# Reading an antibody interface with a bacterial carbonic anhydrase

The target is a carbonic anhydrase from Gammaproteobacteria, an enzyme that interconverts carbon dioxide and bicarbonate. Its site spans strand residues such as D47, K60, L75 and N134 and loop residues such as Y10 and H53. The binder is an antibody Fv with a heavy and a light chain, each numbered sequentially. Nothing here has been tested at the bench: all structures and effects on binding are a model's predictions.

Target sequence: MYWGDLSSEYALCSSGVNQSPVNIVTDNVIEADLPPLVLNPHISEIDMVNNGHTIQANIKGNNTFTNDAGSFNLLQFHFHAPSEHTIDSKSFPLEVHFVHADQDARLAVIGVMFEVGKSNPELAQMWKDMPEANQSKKMLINALTKVKLLPEKKSYYRLNGSLTTPPCTEGVRWFILKDTIEASQEQIDKFHNVIGTDTNRPTQPINARVILQ

Starting binder: VH: DVQLQESGPSLVKPSQTLSLTCSVTGDVYPYEPWSWIRKFPGNRLEYMGYVWIIGYTLYNPSLKSRISITRDTSKNQYYLDLNSVTTEDTATYYCANEQFDYWGQGTLVTVSA VL: DIVLTQSPATLSVTPGNSVSLSCRASQSVGNLLHWYQQKSHESPRLLIKAVSTRDSGIPSRFSGSGSGTDFTLSINSVETEDFGMYFCQQTFFGLSTFGGGTKLEIK

Here is the predicted structure of the unmutated complex.
Amino acid sequence: MYWGDLSSEYALCSSGVNQSPVNIVTDNVIEADLPPLVLNPHISEIDMVNNGHTIQANIKGNNTFTNDAGSFNLLQFHFHAPSEHTIDSKSFPLEVHFVHADQDARLAVIGVMFEVGKSNPELAQMWKDMPEANQSKKMLINALTKVKLLPEKKSYYRLNGSLTTPPCTEGVRWFILKDTIEASQEQIDKFHNVIGTDTNRPTQPINARVILQ
Amino acid sequence: DVQLQESGPSLVKPSQTLSLTCSVTGDVYPYEPWSWIRKFPGNRLEYMGYVWIIGYTLYNPSLKSRISITRDTSKNQYYLDLNSVTTEDTATYYCANEQFDYWGQGTLVTVSA
Amino acid sequence: DIVLTQSPATLSVTPGNSVSLSCRASQSVGNLLHWYQQKSHESPRLLIKAVSTRDSGIPSRFSGSGSGTDFTLSINSVETEDFGMYFCQQTFFGLSTFGGGTKLEIK
């Protein structure tokens, strides 16, 4: 879907040159000595919302990650099926985005791909009674480093991009984790059935951007 | 539960800026978007736009040159500024949460000389 | 932008009779179509969310149906407190929009 063609207020969706998602061509990724992601998560109250486009967990609490780019507080995380990013043109069945902001409201997003495999215990808990469209429910979630929503290794592809939904605002720092995590086909199907449609934006041209690893 | 209340002037002269405040109390998640909606005398509702976090807004294209929606997170206050008003901007102005299940009581703003 | 067209603009009904209000979208909005009631001097009140789900506290005489582009709000056995304005709203794509409204009035 090319949202920039649908409304003038979404002009960046069609005219932006640093848009997300992208296809990561691993042969073109540049080796760098990237600093580790240092996560400081806590048990948190979430408001899990079905906004009609995804299941989104709004976070109440102080969950940060730090990197040489600064310190970022977790605002929310949400899911896309199929994945938005691709790696060597491979689409994944599910992708989660952990959306963060720093004190200046600059965005950083950690993305994690899922493969079909064993049932994911955190998704089993979270999606047991998935809210219907325009409904929400509150629950507690354990610290993100203690649940199967992040891989154990935090190595990543690093690029600059955009929000993947309108207004497609650029200036977003993306950290796409290299390792995948698993969810069962049943869990992926449940998410897709609750939303009723694919939730991914097509990949966008890389243009002059560099992807680091 | 969440409670919303609009405040600001009830009378504004043409060509001036209309400025309203939405004050929010209760069980607030600090990163939810908040919307402004207005109802014209003919009972037509117009969605004006929202603010998510500072600098992340979406505005109705019909208003985009005149509207600014901002927030003060420390006060849980959300602000509407509408520039260069005309009598056509006479309306009752509401703020609402993301799910539109909580609305303020509305504040009538009359634009007249 | 998605345009929502409500019809009729005004609907006169004797209490006790049943009515249907129409909302037509200029393009598919999936199931993200909602209905509001607004009485004089009150804020809009959410009635039906996501086509057919009544909000908490809404009487069972209100029901919603439809899909894609064509949606209906039904009120079985209209009561005197039901008179007022009814609006549909889409939250499917981009900027949310409201329909022009249907005024339900006593015949």

Each mutant is made from, and compared with, the best design so far, called the incumbent.

## 1. Heavy Y31->M / heavy Y56->M / light F92->Y

Heavy Y31 hydrogen-bonds to target N73 and rests on L75. Heavy Y56 bonds to the backbone of target A105 and lies against A105, L107 and T169, while light F92 bonds through its backbone to target H53. What happens when all three change?

The mutant ranks far lower, and the starting design stays. The model cannot place the binder reliably. Methionine lacks tyrosine's ring and hydroxyl, which may matter, but no single swap can be blamed.

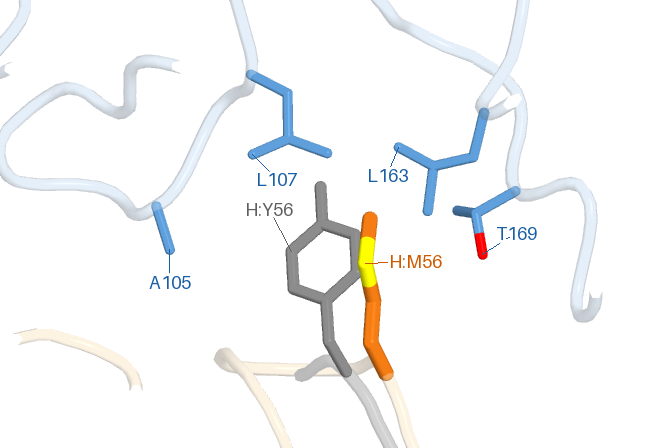
Heavy Y56->M beside target A105, L107, L163 and T169, with the old side chain gray, the new one orange and target residues blue. Throughout, dashed lines are the polar contacts of just the one model drawn; the text goes by what most predictions agree on, which may be fewer bonds.

## 2. Heavy Y29->W / heavy Y56->N / light F93->G

Heavy Y29 hydrogen-bonds to target E45 and lies across E45 to D47, N58 to K60, and K138. Heavy Y56 meets target A105, L107 and T169, and light F93 touches target W3, L6 and Y10. How does enlarging one aromatic and removing two fare?

The predicted effect is strongly negative, and the swaps are dropped. No dependable pose emerges. Crowding or lost packing could be responsible, but the three changes cannot be separated.

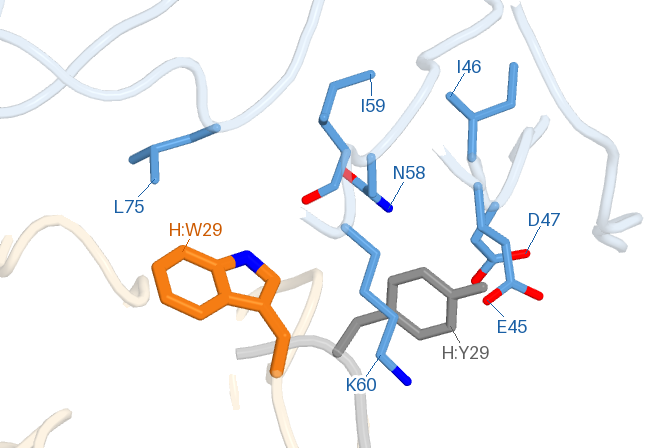
Heavy Y29->W with target E45, I46, D47, N58, I59, K60 and L75.

## 3. Heavy I53->W

Heavy I53 sits against target L75. What does a larger hydrophobic side chain do here?

It is computed to be highly unfavorable, so isoleucine stays. Without a trustworthy pose the cause is uncertain, though the indole may be too bulky for the space beside target L75.

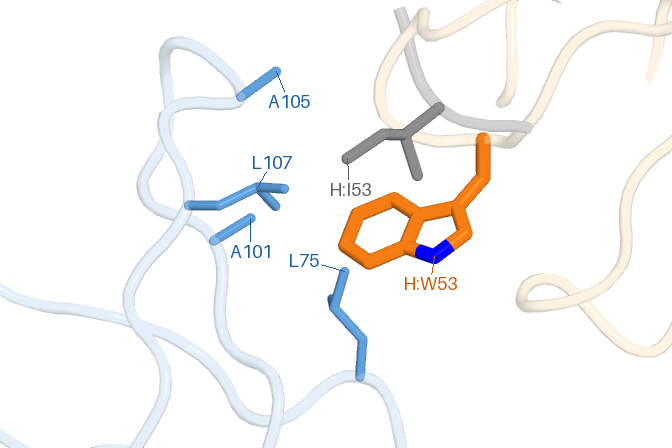
Heavy I53->W, laid onto the incumbent's pose, with target L75, A101, A105 and L107.

## 4. Heavy L58->K

Heavy L58 leans on target E9 and Y10. How does a positive charge fare next to that glutamate?

This mutant ranks much lower and is set aside. Its placement is too uncertain to show a salt bridge. Perhaps leucine's nonpolar contact with target Y10 is worth more than a charge that must shed water to fit.

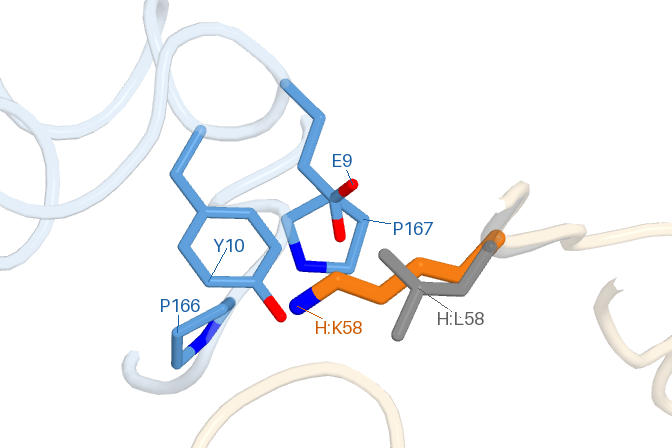
Heavy L58->K, laid onto the incumbent's pose, with target E9, Y10, P166 and P167.

## 5. Heavy Q99->L

Heavy Q99, in CDR-H3, hydrogen-bonds to the backbone of target N134. What follows when its amide gives way to a hydrocarbon?

The predicted effect is strongly positive, and this mutant becomes the incumbent. Heavy L99 nestles against target V49, N134 and Q135. Elsewhere, heavy W52 gains target V99, while heavy Y29 loses its bond and packing with target E45. A compact nonpolar side chain beside target V49 apparently outweighs the lost hydrogen bonds.

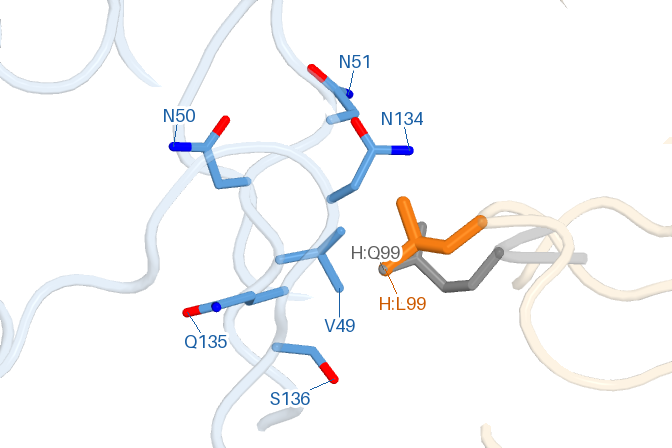
Heavy Q99->L among target V49, N50, N51, N134, Q135 and S136.

## 6. Heavy Y29->S

Heavy Y29 now covers target I46, D47, N58, K60 and K138. How does a small residue that retains a hydroxyl compare?

Serine ranks far lower, and tyrosine remains. Heavy S29 only grazes target D47, N58, I59 and K60. The ring's broad surface probably matters, since even charged residues such as lysine offer hydrocarbon stems to lie against.

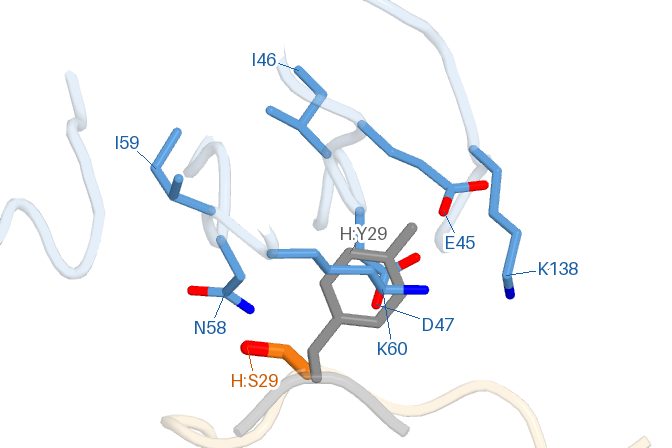
Heavy Y29->S facing target E45, I46, D47, N58, I59, K60 and K138.

## 7. Heavy L99->Y

Heavy L99 contacts target V49, N134 and Q135. What does an aromatic ring do in its place?

The swap is computed to be very unfavorable, so leucine is kept. The model finds no convincing arrangement of the complex. Taken with the glutamine result, this suggests a spot suited to a medium nonpolar side chain, with little room for tyrosine.

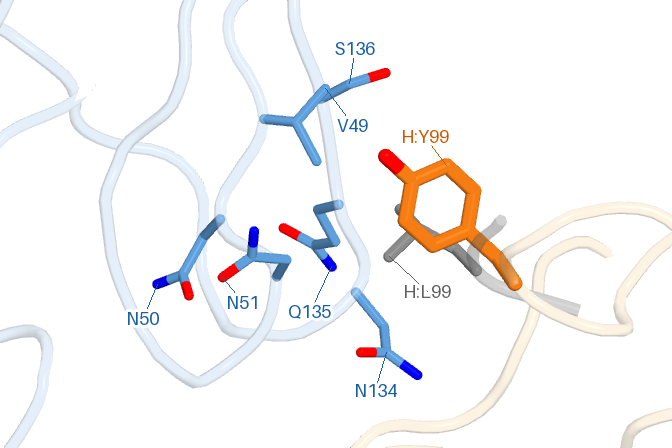
Heavy L99->Y among target V49, N50, N51, N134, Q135 and S136.

## 8. Heavy Y56->M

Heavy Y56 bonds to the backbone of target A105 and touches A105, L107 and T169. What does methionine do here on its own?

The mutant ranks far below the incumbent and is discarded. Heavy M56 meets target L163, P167 and T169, without the bond to A105. Heavy Y29 picks up target E45 and heavy I54 picks up A105, but heavy W52 loses target L75, V99 and L107. The tyrosine seems both to anchor itself and to keep that tryptophan seated.

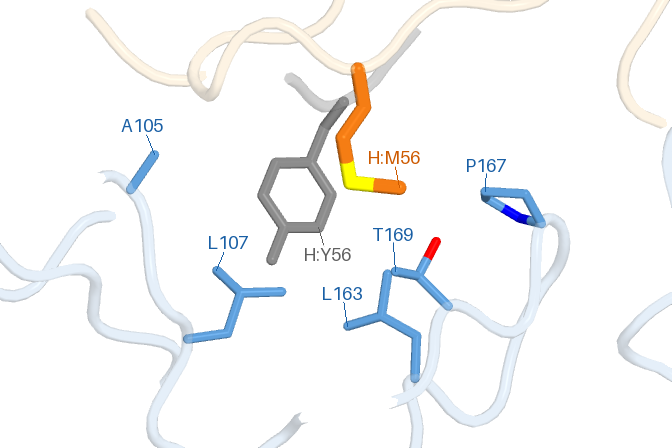
Heavy Y56->M near target A105, L107, L163, P167 and T169.

## 9. Light G30->R

Light G30, in CDR-L1, makes no consistent contact with the target. What comes of adding a long, charged side chain?

The predicted effect is positive, and the new incumbent carries light R30 alongside heavy L99. The arginine hydrogen-bonds to the backbone of target G52, and light A50 regains contact with target A133. Arginine's reach and donor groups likely let it use a backbone carbonyl that glycine cannot.

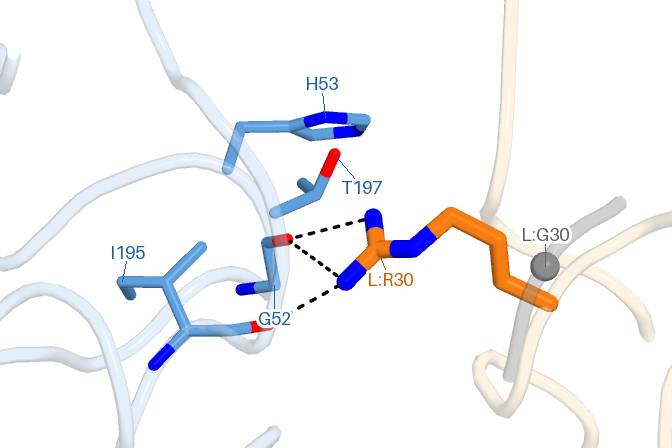
Light G30->R near target G52, H53, I195 and T197.

## 10. Heavy P30->W / heavy Y56->F / heavy L58->Y

Heavy P30 brushes target I59, and heavy L58 rests on target Y10. Heavy Y56 bonds to the backbone of target A105 and touches L107 and T169. How does this aromatic trio compare?

It ranks far lower, leaving the incumbent unchanged. Heavy W30 finds no lasting partner, while heavy Y58 touches target E9 and Y10 and hydrogen-bonds to Y10. Heavy F56 contacts target L107, L163 and T169 but cannot bond to A105, and heavy W52 again loses target L107. The missing hydroxyl is a plausible cause, though it is not tested alone.

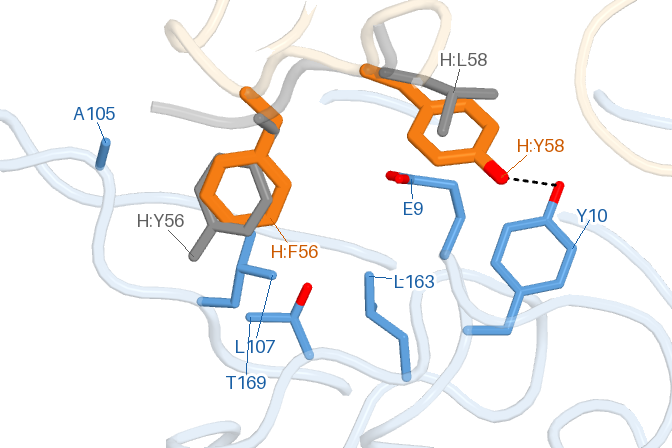
Heavy Y56->F / heavy L58->Y with target E9, Y10, A105, L107, L163 and T169.

## 11. Heavy Y29->F / heavy T57->N / light G94->F

Heavy Y29 spans target E45, I46, D47, N58, K60 and K138. Heavy T57 has no regular target partner, and light G94 skims target Y10. What is the combined effect?

The combination is computed to be favorable, and all three swaps enter the incumbent. Heavy F29 keeps the tyrosine's contacts except target N58, and heavy N57 just reaches target P167. Light F94 settles against target W3, H53, T165 and P166, its backbone bonding to Y10.

Heavy V28 also gains a backbone bond to target K60, heavy E98 a bond to target N58, and heavy L58 contact with target P167. Filling the space at light 94 is an appealing explanation, but the credit belongs to the set.

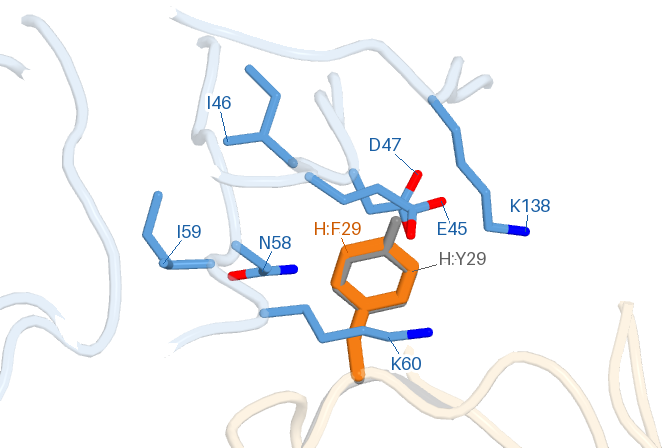
Heavy Y29->F against target E45, I46, D47, N58, I59, K60 and K138.

## 12. Light F92->D

Light F92 lies against target H53 and bonds to it through the backbone. What happens with a small acid here?

The predicted effect is roughly neutral, and the incumbent stands. Light D92 keeps the backbone bond without the packing, and heavy Y31 loses its bond to target N73. The ring appears to contribute little, as a backbone bond needs no particular side chain.

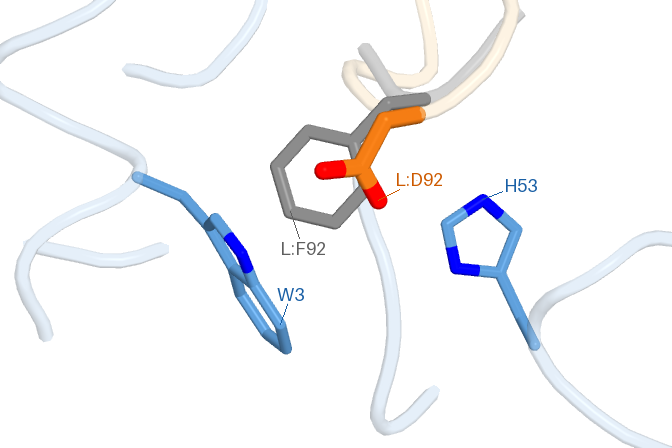
Light F92->D beside target W3 and H53.

## 13. Light R30->W

Light R30 now bonds to the backbones of target G52 and I195 and touches T197. How does tryptophan compare?

Tryptophan ranks lower, so arginine stays. Light W30 rests on target G196 and T197 but makes neither bond. Light T91 gains a backbone bond to target H53, while light F92's packing with H53, heavy Y31's bond to target N73 and heavy L58's contact with target P167 disappear. Flexible hydrogen-bond donation seems more useful here than bulk.

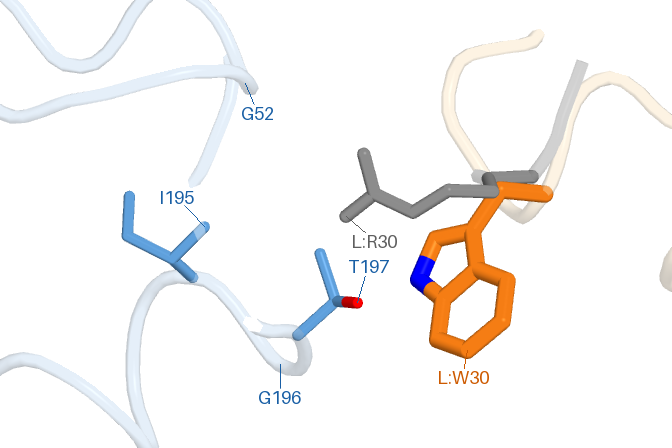
Light R30->W near target G52, I195, G196 and T197.

## 14. Light F92->V

Light F92 still offers target H53 its ring and a backbone bond. What does a short, branched side chain change?

The mutant ranks about level, and phenylalanine is retained. Light V92 hardly meets target H53, but light T91 supplies a backbone bond to it, and light L95 gains packing with target Y10. Heavy E98 loses its bond to target N58, and light K49 loses target Q135. As with aspartate, the loop seems able to hold H53 without the ring.

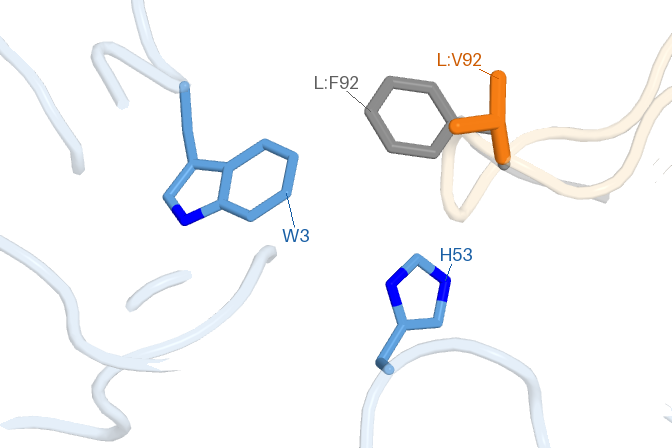
Light F92->V beside target W3 and H53.

## The resulting design

The best design is mutant 11, which carries heavy Y29->F / heavy T57->N / heavy Q99->L / light G30->R / light G94->F. It ranks far higher than the start, and its interface is predicted with confidence.

Final binder: VH: DVQLQESGPSLVKPSQTLSLTCSVTGDVFPYEPWSWIRKFPGNRLEYMGYVWIIGYNLYNPSLKSRISITRDTSKNQYYLDLNSVTTEDTATYYCANELFDYWGQGTLVTVSA VL: DIVLTQSPATLSVTPGNSVSLSCRASQSVRNLLHWYQQKSHESPRLLIKAVSTRDSGIPSRFSGSGSGTDFTLSINSVETEDFGMYFCQQTFFFLSTFGGGTKLEIK

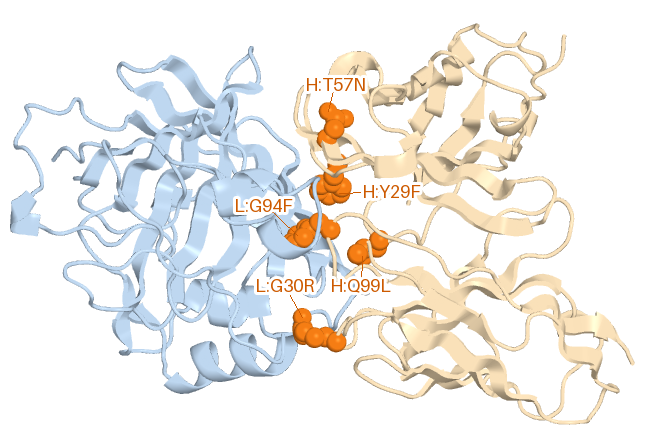
The final complex, with the target pale blue, the binder pale orange and side chains that differ from the start as orange spheres.

## What this target asks of a binder

The predictions favor a tyrosine or phenylalanine ring at heavy 29, lying over target I46, D47 and K60, and a compact nonpolar leucine at heavy 99 beside target V49. They favor tyrosine at heavy 56, bonding to target A105, with heavy W52 and I53 on the hydrophobic patch around target L75. Heavy 58 does best among those tried as leucine, against target Y10.

On the light chain, they favor arginine at 30, reaching the target backbone at G52 and I195. Phenylalanine at 94 fits against target W3 and P166, though it is supported only as part of a set. Light 92 tolerates aspartate and valine.

The models argue against tryptophan at heavy 53 or light 30, tyrosine at heavy 99, lysine at heavy 58, serine at heavy 29 and methionine at heavy 56.